Target, a DUF5339 domain-containing protein from Gammaproteobacteria: MKPLLLSLLLLPAVAFANPTKMADDYCDTFKDISIKAYDTKEPAEKIAKDAVASLNAKKFDFAKLEATEAQFTEGTIEVVNSLRDAKAEIGSRAEFQEGLTQIVAACKIQLTSALEEQKK

Starting nanobody: QVQLVESGGGSVQPGESLRLSCQASGRTVSDLVMAWYRQAPGKQRELVARITFFDITKYGDSAWGRFTISRDNTRNTVYLQMTSLNVEDTAVYYCNGNLNALPISSERFQYWGRGTQVTVSS

Structure prediction before any mutation:
Amino acid sequence: MKPLLLSLLLLPAVAFANPTKMADDYCDTFKDISIKAYDTKEPAEKIAKDAVASLNAKKFDFAKLEATEAQFTEGTIEVVNSLRDAKAEIGSRAEFQEGLTQIVAACKIQLTSALEEQKK
Amino acid sequence: QVQLVESGGGSVQPGESLRLSCQASGRTVSDLVMAWYRQAPGKQRELVARITFFDITKYGDSAWGRFTISRDNTRNTVYLQMTSLNVEDTAVYYCNGNLNALPISSERFQYWGRGTQVTVSS
């Protein structure tokens, strides 16, 4: 009888899911940032602060993007301000939502691929 | 991998126009934040123009009012239309791409072309 059960395979589902989960967490946070920028008047600094808090709650590791919380914060403020400045050109709420869905899908694919390259 | 190839540079006289092209391969330009940077001799590299998600554009101070960035998804190409060129516009112009939707600019997640020379001289 084998003393070790193959249940000890340590199915490390853990390792292969990290790039996809990181990309999902980041790109879904970008989605939420964009919705808040379009739909509300919240200060850009508050939107950025809440986004950082959300990512920290998910144990997101900014170092994997070769970045800091401060750089993410500054970039988020720029995204919010730019989106609001262009709101009329973006069009209706439905056009915004349709475009955002496509941008977020591309974000997940691109970032997953880039993070997978990191493992080499 | 993304490759970016610039073209359209050359020598022109003050007041003339040029259109630079940046053709991408490996990824679709609509999936990237695309930009033009330039570096003149003895100066730091500076942003000329950026086109982001929703085709939102931003221009550097030196380009405002004279240059236009645009994107042609069918040709997988980004353009920089330059008008009213002057000698201070002489520089190497670089195409740059970042992962779409990322507000973070790190070398690892950027793609650079080799550059194209623009020379404006009387």

The site is mostly helical. The binder's CDR2 meets a hydrophobic patch around target F96 and I103, with salt bridges to target E78 nearby. CDR3 reaches across target Y26, F30 and Q110 to the loop holding target E66 and A67. Numbering is sequential along each chain, not by an antibody scheme. All structures and binding effects here are predicted by computation, and none is measured in a laboratory.

Q: What do F53Q, F54N and L102Q do to the starting design?

A: The variant is predicted to bind far more weakly, with no reliable pose. In CDR2, F53 lies against target F30, V79 and I103, and F54 against target I90, F96, G99, L100 and I103. In CDR3, L102 meets target Y26 and L111. Polar amides probably suit these oily surfaces poorly, though the three effects cannot be separated.

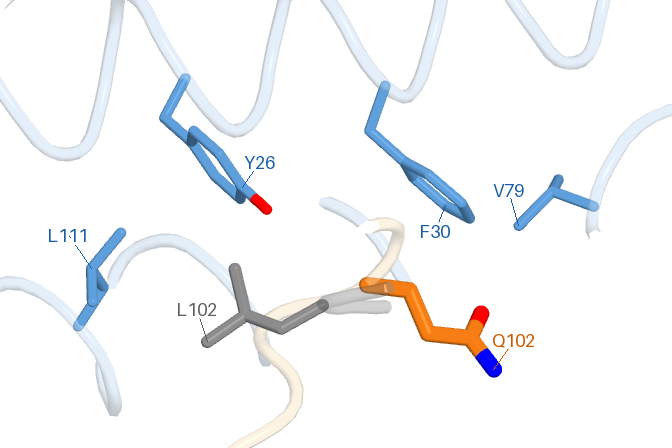
L102Q with target Y26, F30, V79 and L111, showing the old side chain in gray, the new in orange and target residues in blue. Throughout, dashed lines are the polar contacts of just the one model drawn; the discussion ignores those that don't recur across predictions.

Q: How does the starting design fare with L32D and A101L?

A: Predicted binding is tighter, and this becomes the running best. In CDR1, L32 only grazes target Q110, and D32 has no lasting contact. In CDR3, A101 touches target F30, whereas L101 meets target L111 and makes a backbone hydrogen bond to target Y26. Neighboring contacts rearrange too. A better-seated CDR3 is plausible, but neither substitution is tested alone.

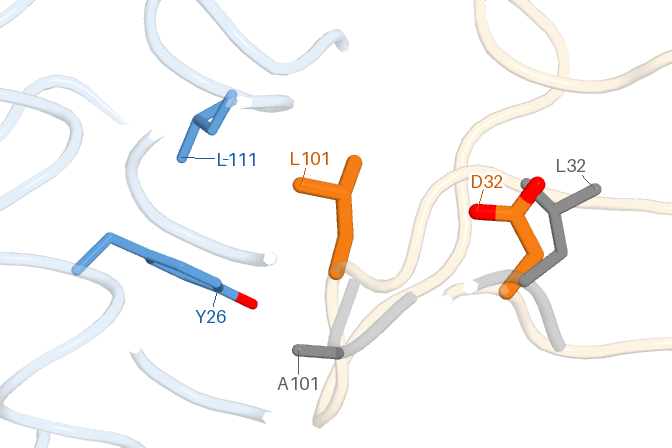
A101L and L32D with target Y26 and L111, the old binder laid onto the new pose.

Q: What happens when the running best takes R50K in CDR2?

A: Predicted binding is about the same, and R50 stays. The shorter lysine keeps the charge but loses arginine's salt bridge to target E78, and binder F53 leaves target I103. The bridge seems dispensable, perhaps because binder K58 also pairs with that glutamate.

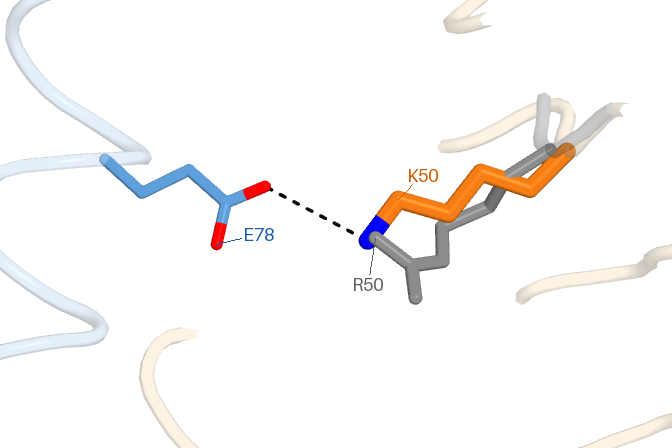
R50K with target E78.

Q: What about L99N in CDR3?

A: This variant is predicted to bind more weakly. Leucine rests against target Q110, which asparagine hardly reaches. Binder F53 also loses target I103, and binder L102 loses target V79, so the smaller, polar residue may unsettle packing beyond its own position.

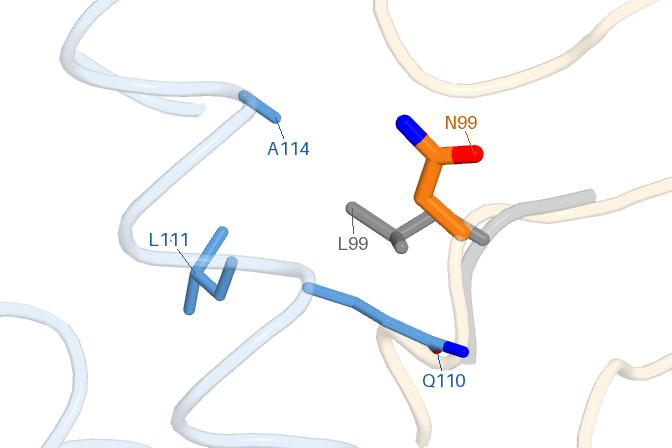
L99N with target Q110, L111 and A114.

Q: What follows from I56T, L99V and S106R?

A: Predicted binding is far weaker. In CDR2, I56 covers target S82 and A86, but threonine keeps only S82. V99 gives up target Q110 and just brushes target L111 and A114. In CDR3, R106 loses serine's hydrogen bond to the backbone of target L65. These losses may add up, with no single cause identifiable.

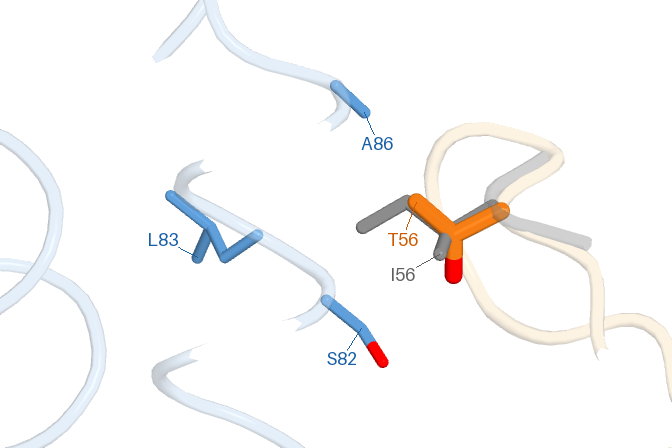
I56T with target S82, L83 and A86.

Q: How does R108P in CDR3 compare with the running best?

A: It is predicted to bind more weakly. Arginine lies along target E66 and Q118 and forms a salt bridge with E66. Proline retains only the packing against E66. Its short reach or its constraint on the backbone could be responsible.

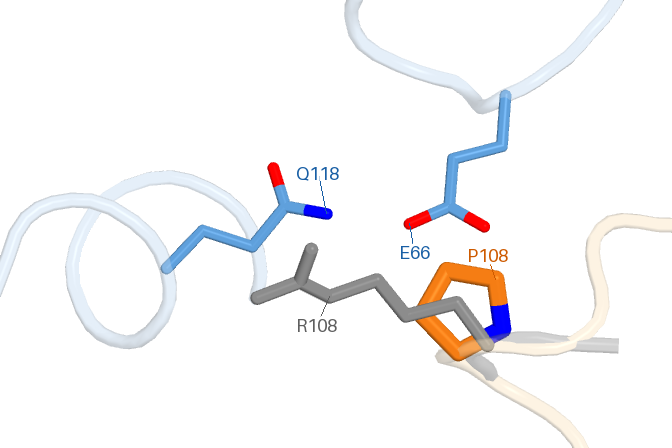
R108P with target E66 and Q118.

Q: What is the effect of L102K, S106G and R108Y, all in CDR3?

A: The variant is predicted to bind far more weakly and has no dependable pose. L102 now sits against target F30 and V79, where a charge is probably costly. Glycine removes the hydroxyl that S106 offers target L65, and tyrosine cannot replace the salt bridge to target E66. Any of these may contribute.

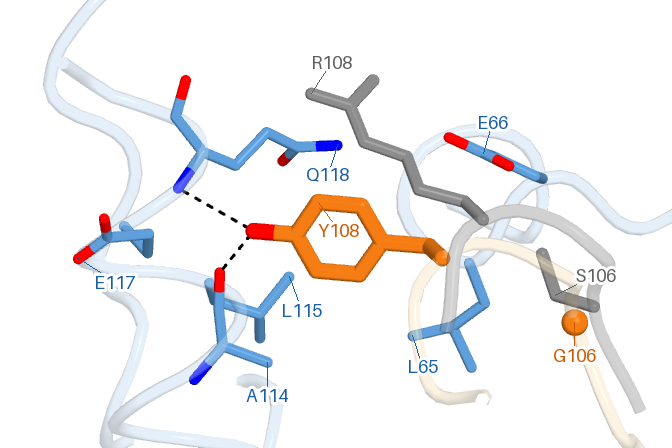
R108Y and S106G with target L65, E66, L115 and Q118.

Q: And L101F, P103G and R108S in the same loop?

A: Predicted binding hardly changes, so the running best stands. G103 gives up proline's contacts with target Y26, F72, G75 and T76. F101 trades target Y26 and L111 for target F30, I103 and C107, while S108 hydrogen-bonds to target E66 in place of the salt bridge. Gains may be offsetting losses.

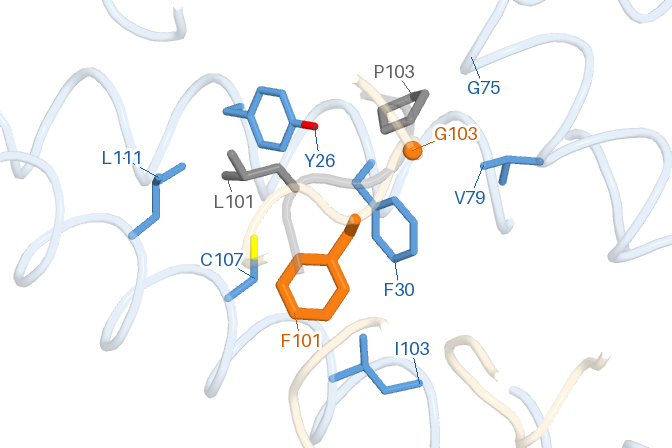
L101F and P103G with target Y26, F30, G75, I103 and C107.

Q: What do D31M, P103A and F109T do together?

A: They are predicted to make binding far weaker, and the pose shifts. In CDR1, D31 skims target A106, whereas methionine settles against target Q102, I103 and A106. But A103 holds none of proline's contacts, and in CDR3, T109 loses phenylalanine's contact with target A114. Shrinking two nonpolar CDR3 side chains may outweigh methionine's gains.

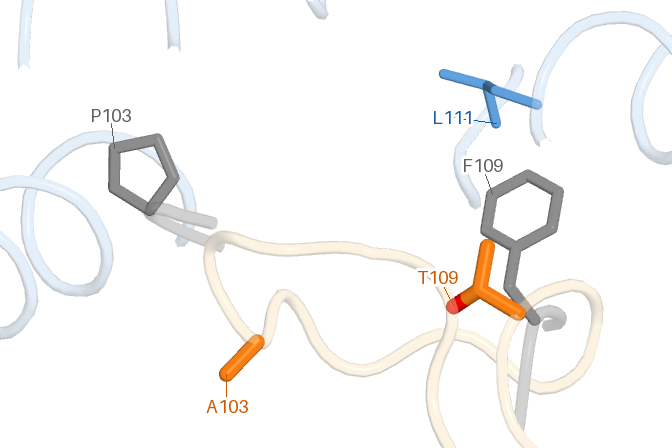
P103A and F109T with target L111, the old binder laid onto the new pose.

Q: How does I104L in CDR3 fare?

A: Predicted binding is essentially unchanged, and I104 stays. Both isomers contact target Y26, L65, A67 and F72 and make a backbone hydrogen bond to Y26. Leucine adds target Q71, while binder S106 loses its hydrogen bond to target L65. Either shape seems to fit.

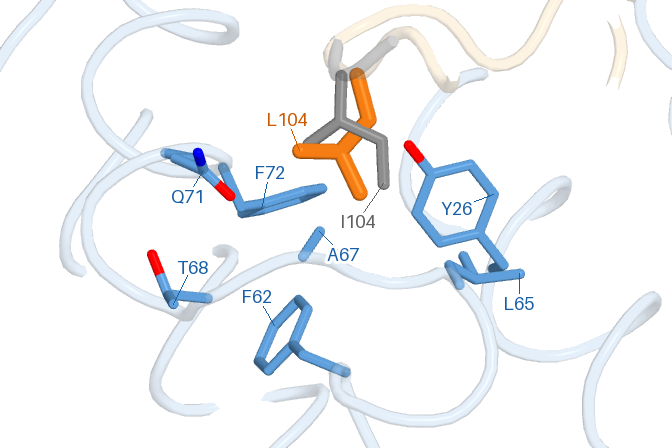
I104L with target Y26, L65, A67, Q71 and F72.

Q: What happens with L101R?

A: The variant is predicted to bind far more weakly. Arginine touches target C107 and hydrogen-bonds to target Q110, replacing leucine's contacts with target Y26 and L111. Binder P103 also loses target Y26, F72 and T76. A long, charged side chain in this largely nonpolar spot probably disturbs the loop.

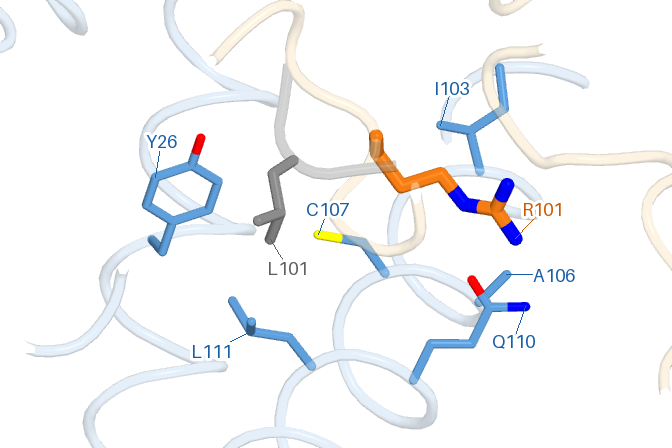
L101R with target Y26, C107, Q110 and L111.

Q: What happens with P103L?

A: It is predicted to bind more tightly and becomes the running best. Leucine keeps target Y26, F72 and T76, drops G75, and adds F30 and V79. Binder L101 moves onto target F30 and C107, and binder F54 gains target L83, although binder L99 leaves target Q110. The larger side chain likely fills the hydrophobic surface better.

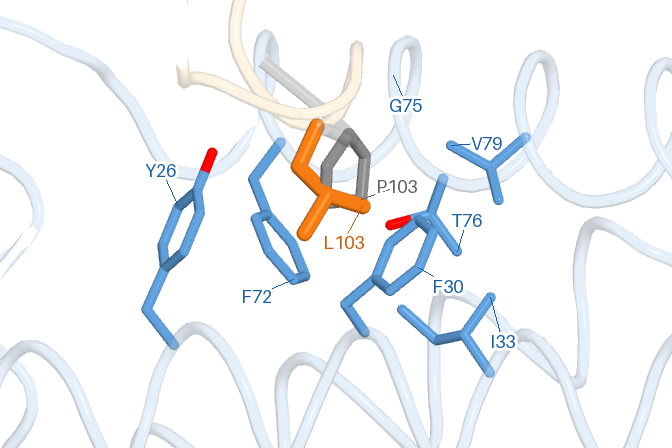
P103L with target Y26, F30, F72, T76 and V79.

Q: How does the running best respond to S106Q?

A: Predicted binding is weaker. Glutamine still touches target E66 but lacks serine's hydrogen bond to the backbone of target L65, and binder I104 loses target A67. I104L lost the same bond without an evident penalty, so glutamine's extra bulk may also matter.

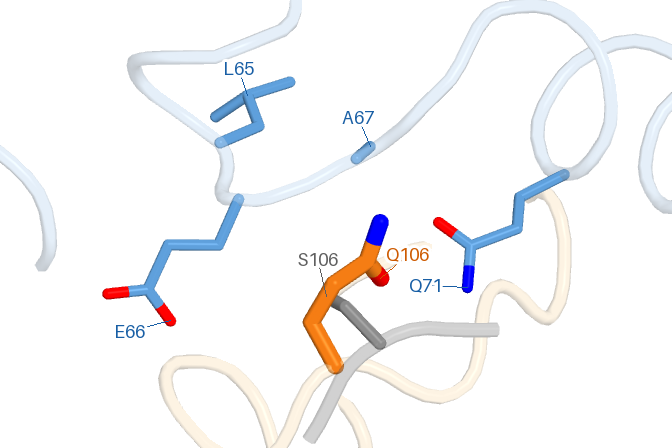
S106Q with target L65, E66 and A67.

Q: What if S106Q is paired with R108I?

A: This variant is also predicted to bind more weakly than the running best. Q106 touches target A67 and again lacks the hydrogen bond. I108 rests on target L65 and E66, giving up arginine's salt bridge to E66, hydrogen bond to the backbone of target K64 and contact with target Q118. Since S106Q is unfavorable alone, the loss cannot be pinned on isoleucine.

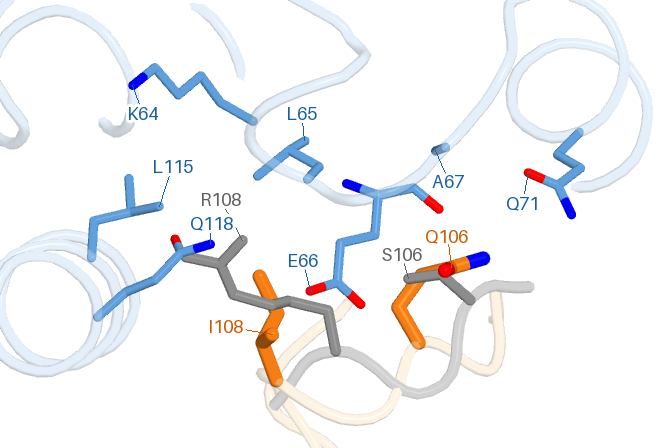
R108I and S106Q with target K64, L65, E66, A67 and Q118.

Q: What do T52I, S105P and R108I do to the running best?

A: The variant is predicted to bind more tightly, and all three are kept. In CDR2, T52 has no stable contact and I52 only brushes target S82. In CDR3, P105 presses against target Q71, which serine merely grazes, and may stiffen the loop. I108 exchanges arginine's polar bonds for packing against target L65, while still touching E66 and Q118. Binder L102 gains target I33. The credit cannot be divided among the substitutions.

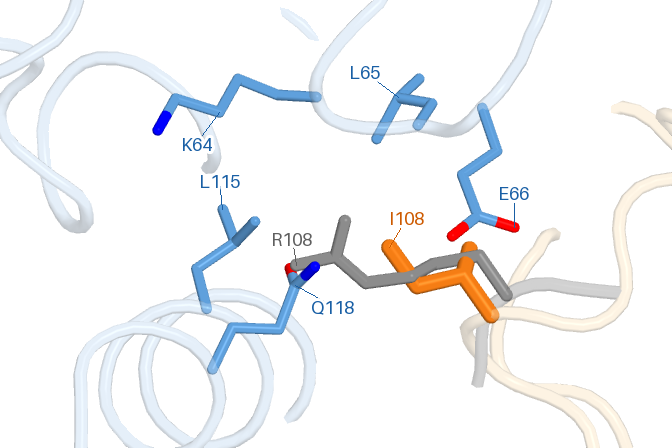
R108I with target K64, L65, E66 and Q118.

The best design overall carries L32D, T52I, A101L, P103L, S105P and R108I. It is predicted to bind far more tightly than the start, with a confidently modelled interface.

Its sequence: QVQLVESGGGSVQPGESLRLSCQASGRTVSDDVMAWYRQAPGKQRELVARIIFFDITKYGDSAWGRFTISRDNTRNTVYLQMTSLNVEDTAVYYCNGNLNLLLIPSEIFQYWGRGTQVTVSS

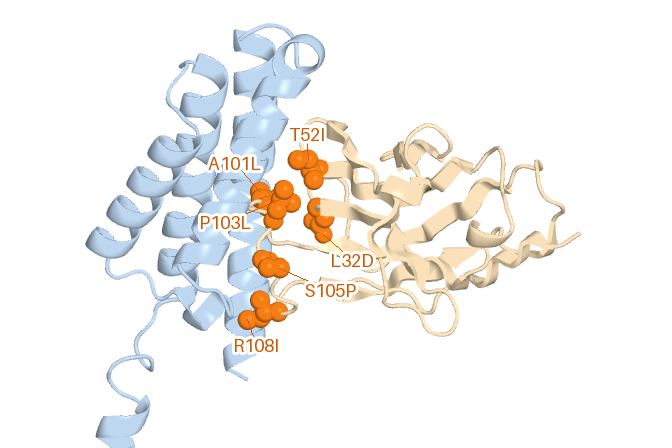
The final complex, with the target pale blue, the binder pale orange and side chains that differ from the start as orange spheres.

The predictions favor a broad hydrophobic interface. In CDR2, aromatic F53 and F54 and aliphatic I56 cover the patch around target V79, L83, F96 and I103. In CDR3, they favor nonpolar side chains at 101 to 104, against target Y26, F30, F72 and V79. Leucine at 103 is the one improvement shown by a single substitution, though in the final model it lies on target E78 and V79, with binder L102 covering Y26, F30 and F72.

Around this core, the favored design keeps leucine at 99, a small serine at 106 to reach the backbone of target L65, and phenylalanine at 109 against target L65, L111, A114 and L115. The salt bridges from binder 50 and 108 appear replaceable.

The predictions disfavor asparagine at 99, arginine at 101, glutamine at 106 and proline at 108. Polar or charged replacements at 53, 54 and 102 also look risky, though they are tested only in combinations.